User: A glycine sits amid phenylalanines and aspartates on a helical face of this target, an archaeal CBF/NF-Y/archaeal histone domain-containing transcription factor. How do substitutions in an antibody Fv affect its fit there?

Target: MPEIILSSQAERILREKGAKRVSKKGAKMFALAIQDFGSGIADFVVFIAKQAKKKTILKKDVESVVAQIEKKKQRFGLN

Starting Fv: VH: QVQLVQSGAEVRKPGASVKVSCKASGDGFSIHNLSWVRQAPGQGLEWMGGILPALGLINYAQAFQGRVTITANESTSTAYMELSSLRSEDTAIYYCARRGFLKSELLYWGAGTLVTVSS VL: DIQMTQSPSTLSASIGDRVTITCRASEGIRDNLAWYQQKPGKAPKLLIYKASTLQSGAPSRFSGSGSGTDFTLTISSLQPDDFATYYCQQDLPMPYTFGGGTKLEIK

Predicted structure:
């Protein structure tokens, strides 16, 4: 599986959330997890653009998917 | 190891609706795309749509737009596919199938649910 | 939608034969091509992904090749367990689409 998300960038996210030490294997595994989840979301972004017969993914295509995600979070994640 | 257990065979008359369930065991139900694929007798495979349960993202194939509804219950790890306005050509085995980690391919399959539409 | 054309639709072969099945995409899909094996009464089983990568547990006599629009599945020496129907599938964009299938029968 090619590494699309750089492990150094995944490490930066972990450190931003308070990690003091991040192993090379830990950073790589986190990068792969981000990549896997992101690929699942990308399926829906690309589908929306394809239905509109676009060849370019626009900001609004991504925003449409983000809006769907946010709507679900409001139903279940609001406390 | 993921197992997908589907509901039993159904018989319907034309014009009715059917709802098939797919219960996942193992981890990952909510965070992996799950697809519904059907196969008419002696025919090939046809993707109907998919869902990413945790994020509420749902797609339908154009041929089924307006007749199919795909939903999921995360607390029971169960996906559902409902097909309305049934016709005889909807007679098929309906499969649920799920991708694997870091794969876009359908790795885990249910055993299928036969739906028979006859007058 | 990307059309997947599979040939032949039926193939008769003998144990030990080398068998080749082809699949053509209506648009370039790079290497985003999977092969499934299906036996009667059973769900499809993933055999090859990313055009040429053998799925864990699949016999080494199976191989896949191709990129872009033209793909092949090869069985180097046909075994009794290989008589089944084979489907290609593109998984680049939704909607995912399948070839029409190749039924491999004993001669």
């Amino acid at each position: 599986m090619p590494e699309i998300i750089l492990s150094s960038q995944a490490e930066r996210i972990l450190r931003e959330k308070g990690a003091k030490r991040v192993s090379k294997k830990g950073a790589k595994m986190f990068a792969l997890a981000i990549q896997d989840f992101g690929s699942g979301i990308a399926d829906f972004v690309v589908f929306i653009a394809k239905q509109a017969k676009k060849k370019t993914i626009l900001k609004k295509d991504v925003e449409s998917v983000v809006a769907q995600i946010e709507k679900k979070k409001q139903r279940f994640g609001l406390n | 190891q993921v197992q997908l257990v589907q509901s039993g065979a159904e018989v319907r008359k034309p014009g009715a609706s059917v709802k098939v369930s797919c219960k996942a065991s193992g981890d990952g139900f909510s965070i992996h795309n799950l697809s519904w694929v059907r196969q008419a007798p002696g025919q090939g495979l046809e993707w109907m749509g998919g869902i990413l349960p945790a994020l509420g993202l749902i797609n339908y194939a154009q041929a089924f737009q307006g007749r199919v509804t795909i939903t999921a219950n995360e607390s029971t790890s169960t996906a559902y596919m409902e097909l309305s306005s049934l016709r005889s050509e909807d007679t098929a085995i309906y499969y649920c199938a799920r991708r694997g980690f870091l794969k876009s391919e359908l790795l885990y399959w249910g055993a299928g649910t036969l739906v028979t539409v006859s007058s | 939608d990307i059309q997947m054309t599979q040939s032949p639709s039926t193939l008769s072969a003998s144990i030990g034969d080398r068998v080749t099945i082809t699949c053509r995409a209506s648009e370039g899909i790079r290497d985003n091509l999977a092969w499934y094996q299906q036996k009667p009464g059973k769900a499809p089983k993933l055999l090859i992904y990313k055009a040429s990568t053998l799925q864990s547990g699949a016999p080494s006599r199976f191989s896949g090749s191709g990129s872009g629009t033209d793909f092949t599945l090869t069985i180097s020496s046909l075994q009794p367990d290989d008589f089944a129907t084979y489907y290609c599938q593109q998984d680049l964009p939704m909607p995912y689409t399948f070839g029409g299938g190749t039924k491999l029968e004993i001669k």

Model: All the structures and binding effects here come from prediction, not from experiment. Antibody residues are marked HC (heavy chain) or LC (light chain) and numbered sequentially along each chain; unmarked residues are the target's. Each mutant is compared with the template, the best design so far.

User: What does HC Leu57Thr/Leu102Val do?

Model: Predicted binding is greatly reduced. In the template, HC Leu57 in CDR-H2 lies against Phe44, Val65, Gln68 and Ile69, while HC Leu102 in CDR-H3 meets Met1, Leu32 and Asp36. Shorter, beta-branched side chains may not reach these surfaces, but the mutant has no reliable pose to inspect.

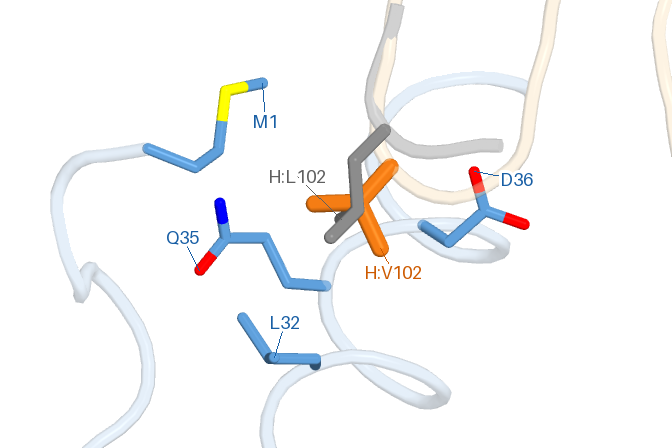
HC Leu102Val near Met1, Leu32, Gln35 and Asp36, with the old side chain gray, the new one orange and the target's residues blue. These views use one predicted model apiece and draw its polar contacts as dashes; the discussion ignores those that don't recur across predictions.

User: And HC Leu55Thr with LC Met94Phe?

Model: It ranks higher and becomes the template. HC Thr55 keeps the leucine's contacts with Phe37, Ile41 and Ile69. LC Phe94 in CDR-L3 stays on Phe47, leaves Asp43 and adds a backbone hydrogen bond to Lys50. HC Leu52 gains Phe37 and Gly40, and HC Arg99 forms a salt bridge with Asp43, perhaps outweighing the contacts lost by LC Pro93 and LC Tyr96.

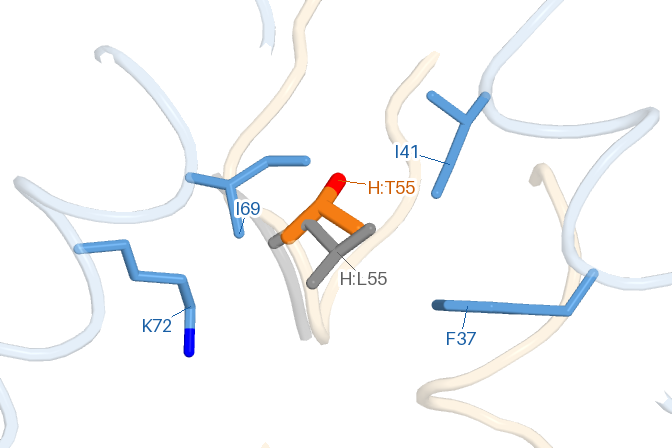
HC Leu55Thr beside Phe37, Ile41, Ile69 and Lys72.

User: How about HC Asn33Arg/Ile51Tyr/Pro53Trp/Asn59Leu?

Model: The modelled interaction gets much weaker, with no dependable pose. HC Asn33 in CDR-H1 normally hydrogen-bonds to Asp43 and the backbone of Gly40, a close approach that may leave no room for arginine. Two new aromatic rings could also distort CDR-H2.

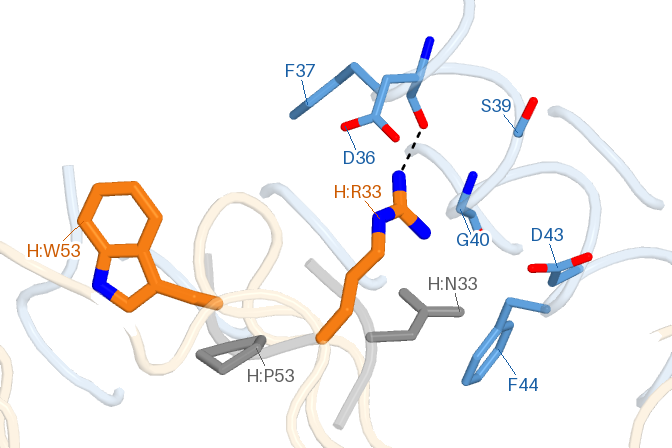
HC Asn33Arg/Pro53Trp with Asp36, Phe37, Gly40, Asp43 and Phe44.

User: What happens with HC Phe101Ser and LC Phe94Leu?

Model: This mutant ranks far lower. HC Phe101 covers Met29, Leu32, Ala33 and Asp36, whereas serine only grazes Asp36. LC Leu94 meets Asp43 in place of Phe47 and Lys50. Removing both rings probably uncovers nonpolar surface at both ends of the site.

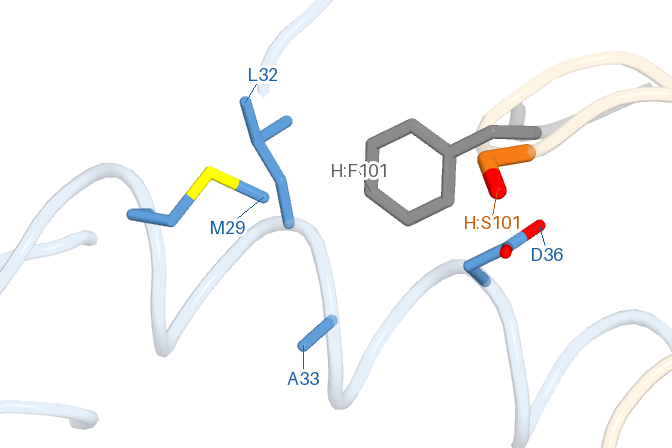
HC Phe101Ser facing Met29, Leu32, Ala33 and Asp36.

User: And HC Ile31Ala/Ala54Gly/Gly56Glu/Asn59Ser?

Model: Predicted binding is reduced. HC Glu56 reaches Gln68 and Lys72, and HC Ser59 stays on Phe44 and Phe47. However, HC positions 31, 54 and 55 all loosen or lose their hold on Phe37, which may be the greater cost.

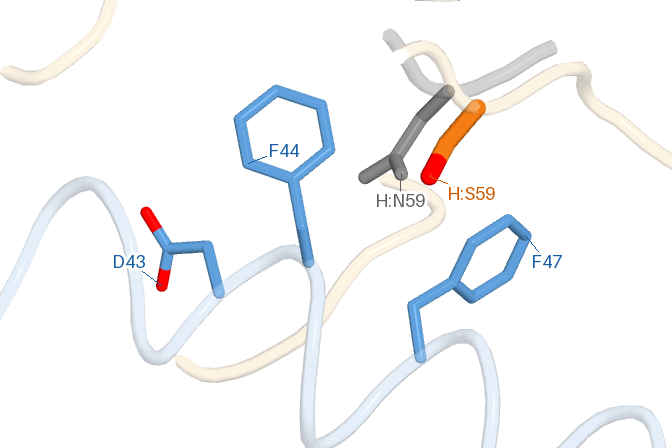
HC Asn59Ser next to Asp43, Phe44 and Phe47.

User: What about HC Leu52Glu/Leu57Arg?

Model: It falls far below the template and has no trustworthy pose. Between them, these leucines cover Phe37, Ile41, Phe44, Val65 and Ile69. Burying charges against such a hydrophobic patch is probably too costly.

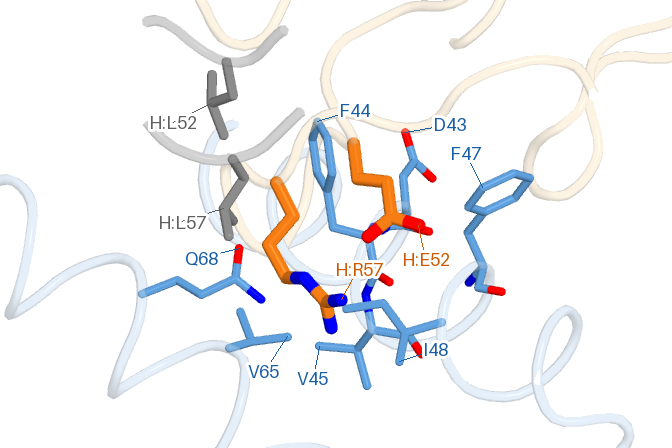
HC Leu52Glu/Leu57Arg, laid onto the template's pose, near Phe44, Phe47, Val65 and Gln68.

User: How does HC Thr55Arg/Phe101Met fare?

Model: Predicted binding drops sharply, and the pose is uncertain. Arginine puts a long, charged side chain where threonine nestles among Phe37, Ile41 and Ile69. Methionine lacks the flat ring that covers Leu32 and Ala33. Either could be responsible.

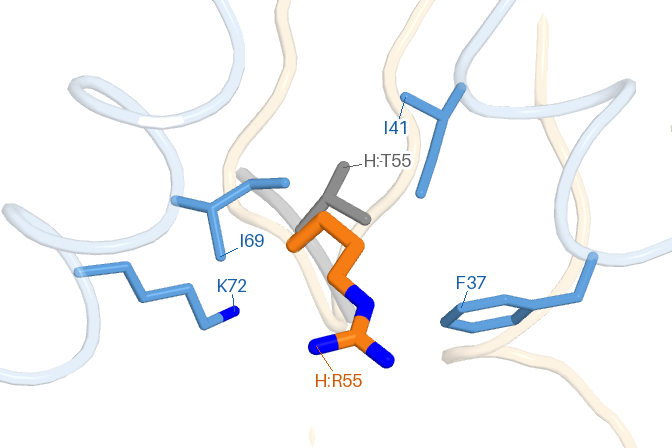
HC Thr55Arg among Phe37, Ile41, Ile69 and Lys72.

User: And HC Ile31Asp/His32Arg/Ala54Met/Gly56Asp?

Model: The modelled interaction gets weaker. HC Arg32 replaces histidine's hydrogen bond to Asp36 with a salt bridge, and HC Asp56 pairs with Lys72. Yet although HC Met54 stays on Phe37, HC Asp31 hardly reaches it, and HC Leu52 and HC Thr55 lose it. The new charge pairs apparently cannot repay that packing.

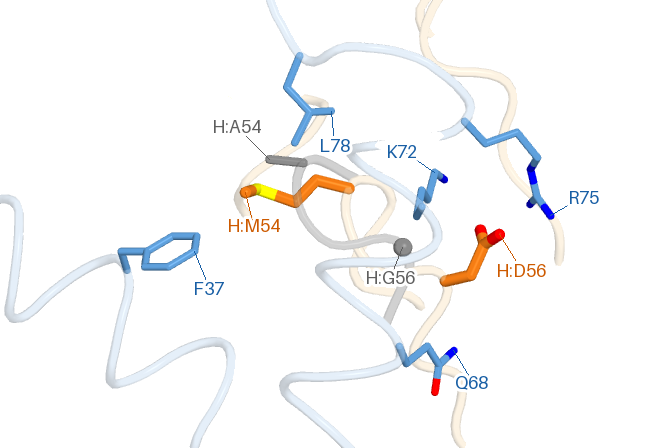
HC Ala54Met/Gly56Asp near Phe37, Gln68 and Lys72.

User: What comes of HC Asn33Tyr/Leu57Ile?

Model: It ranks much lower, without a credible pose. Tyrosine may be too large for asparagine's place against Gly40. Isoleucine is as hydrophobic as leucine, but its different branching might fit poorly between Phe44 and Val65.

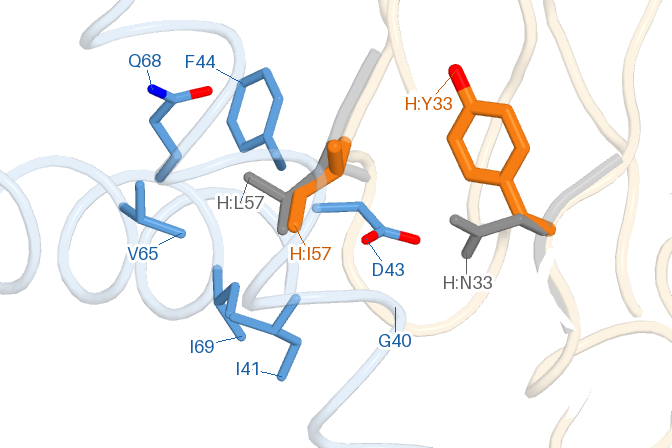
HC Asn33Tyr/Leu57Ile with Gly40, Asp43, Phe44, Val65 and Ile69.

User: Take HC Thr55Val/Asn59Gln/Phe101Met with LC Pro95Phe.

Model: Predicted binding is greatly reduced. HC Gln59 keeps Phe44 and Phe47, and LC Phe95 adds Lys50 to proline's contact with Phe47. But HC Val55 loses Ile41, and HC Met101 retains only Asp36. Uncovering Met29, Leu32 and Ala33 is a plausible cause.

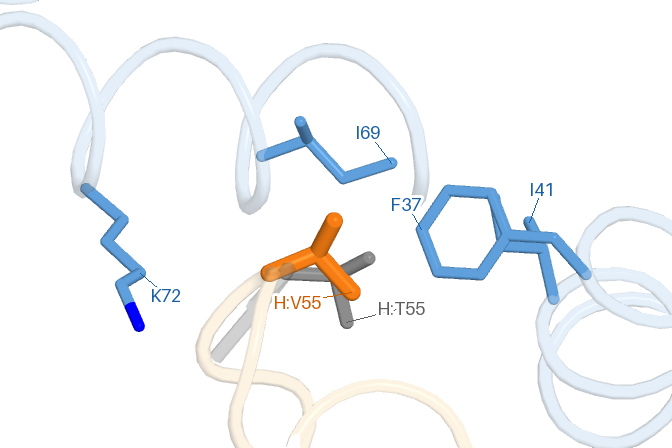
HC Thr55Val beside Phe37, Ile41, Ile69 and Lys72.

User: And HC Gly50Ala/Asn59Leu/Leu102Trp/Lys103Arg?

Model: That one ranks lower. HC positions 50 and 59 keep similar contacts, but HC Trp102 trades Leu32 for Gln35, and HC Arg103 has no lasting contact. Asp43 also loses its salt bridge with HC Arg99 and has HC Glu105 nearby, suggesting charge repulsion.

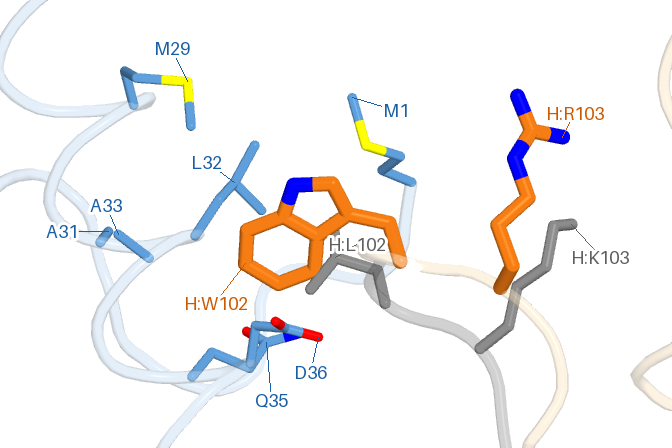
HC Leu102Trp/Lys103Arg near Met1, Leu32, Gln35 and Asp36.

User: What does HC Ile31Phe/Asn59Gly do?

Model: Predicted binding is improved, so both substitutions enter the template. HC Phe31 meets Phe37 as isoleucine does, possibly over a broader surface. HC Gly59 largely withdraws from Phe44 and Phe47, and LC Phe94 gains Phe44, perhaps using the vacated space. The backbone hydrogen bond from HC Pro53 to Lys72 is lost.

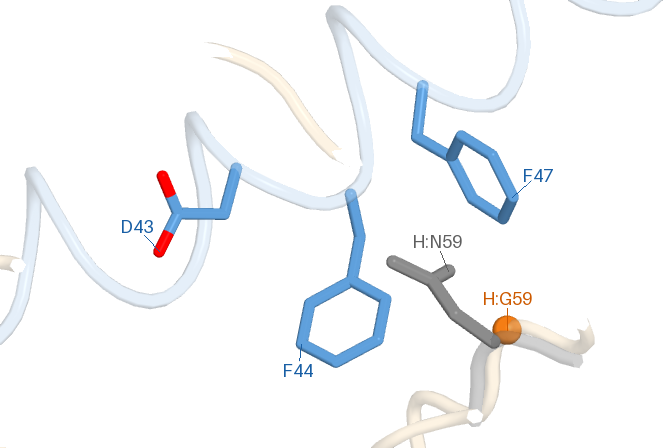
HC Asn59Gly next to Asp43, Phe44 and Phe47.

User: How about HC Ile58Thr/Arg99Lys with LC Pro93Gly/Phe94Tyr?

Model: The modelled interaction gets stronger, and all four are carried forward. HC Lys99 forms a salt bridge with Asp36, replacing arginine's hydrogen bonds to Ser39 and the Asp36 backbone. LC Tyr94 keeps Asp43, Phe44 and Phe47 and restores the backbone hydrogen bond to Lys50. These bonds may explain the gain, since HC Thr58 remains peripheral and LC Gly93 gives up Val46.

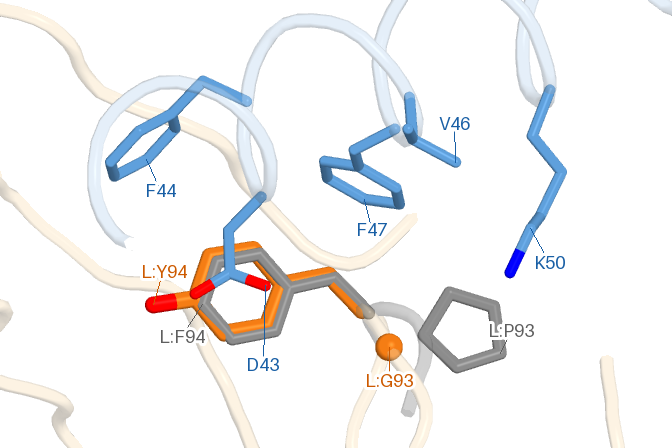
LC Pro93Gly/Phe94Tyr facing Asp43, Phe44, Val46, Phe47 and Lys50.

User: And HC Phe31Ser/Lys99Asn?

Model: It ranks below the template. HC Ser31 still touches Phe37 but offers less surface, and neutral HC Asn99 loses the salt bridge with Asp36. Both could contribute.

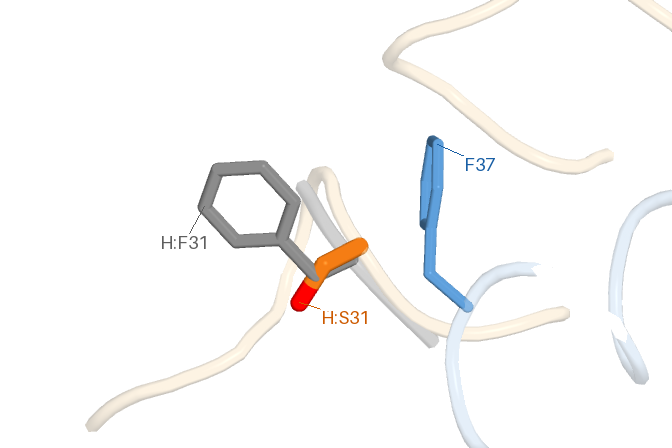
HC Phe31Ser against Phe37.

User: What about HC Leu102Ile with LC Tyr94Asp?

Model: The modelled interaction gets far weaker. HC Ile102 preserves leucine's contacts. LC Asp94 loses Phe44 and Lys50 and puts a negative charge near Asp43, making it the likelier cause.

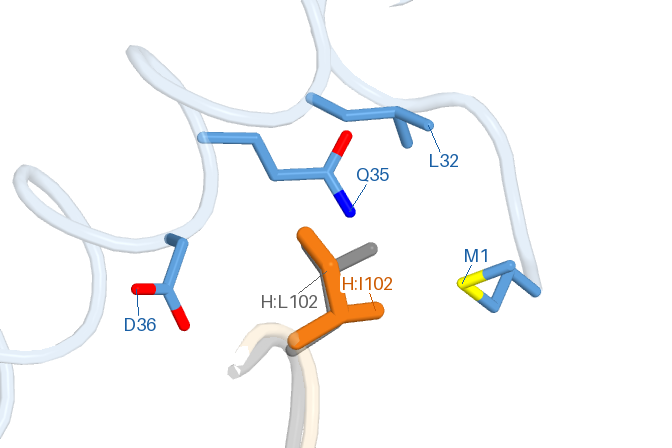
HC Leu102Ile near Met1, Leu32, Gln35 and Asp36.

User: And HC Asn33His/Phe101Leu?

Model: Predicted binding is much reduced. HC His33 keeps the hydrogen bond to Gly40 but not the one to Asp43. HC Leu101 makes no stable contact, and HC His32 and HC Leu102 lose their hydrogen bonds to Asp36, suggesting a wider loosening.

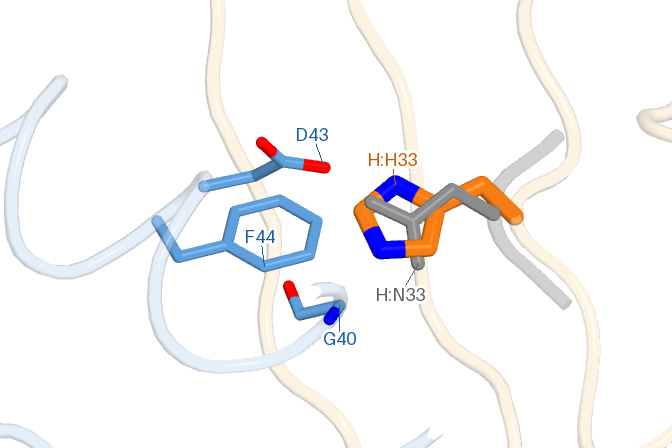
HC Asn33His with Gly40, Asp43 and Phe44.

User: Which design is best overall?

Model: The one carrying HC Ile31Phe/Leu55Thr/Ile58Thr/Asn59Gly/Arg99Lys and LC Pro93Gly/Met94Tyr. It ranks far above the start, with a confidently predicted interface.

Final Fv: VH: QVQLVQSGAEVRKPGASVKVSCKASGDGFSFHNLSWVRQAPGQGLEWMGGILPATGLTGYAQAFQGRVTITANESTSTAYMELSSLRSEDTAIYYCARKGFLKSELLYWGAGTLVTVSS VL: DIQMTQSPSTLSASIGDRVTITCRASEGIRDNLAWYQQKPGKAPKLLIYKASTLQSGAPSRFSGSGSGTDFTLTISSLQPDDFATYYCQQDLGYPYTFGGGTKLEIK

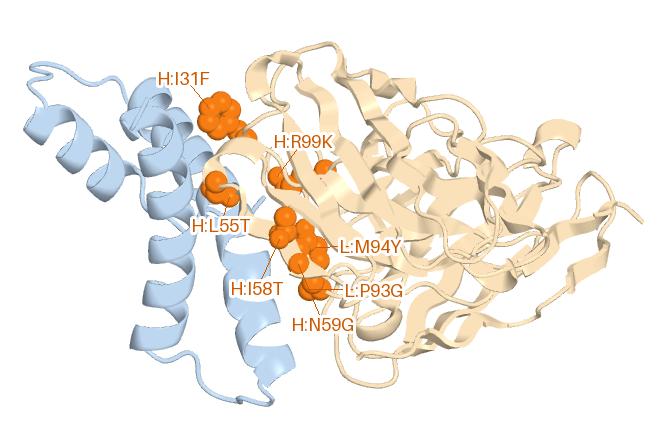
The final complex, with the target pale blue, the Fv pale orange and side chains that differ from the start as orange spheres.

User: So what does this target want from a binder?

Model: Every mutant combines substitutions, so individual roles are inferred. The predictions favor covering the nonpolar surface: HC Phe31 on Phe37, HC Leu52, HC Thr55 and HC Leu57 on the patch around Ile41 and Ile69, and HC Phe101 and HC Leu102 around Leu32. Phe44 and Phe47 suit an aromatic at LC 94, with glycine nearby at HC 59.

They also favor polar partners for the aspartates: HC His32 and HC Lys99 for Asp36, and compact HC Asn33 for Asp43 and the Gly40 backbone. They disfavor enlarging HC 33, removing the ring at HC 101, placing charges at HC 52, 55 or 57, bringing an acid near Asp43, and trading packing on Phe37 for salt bridges.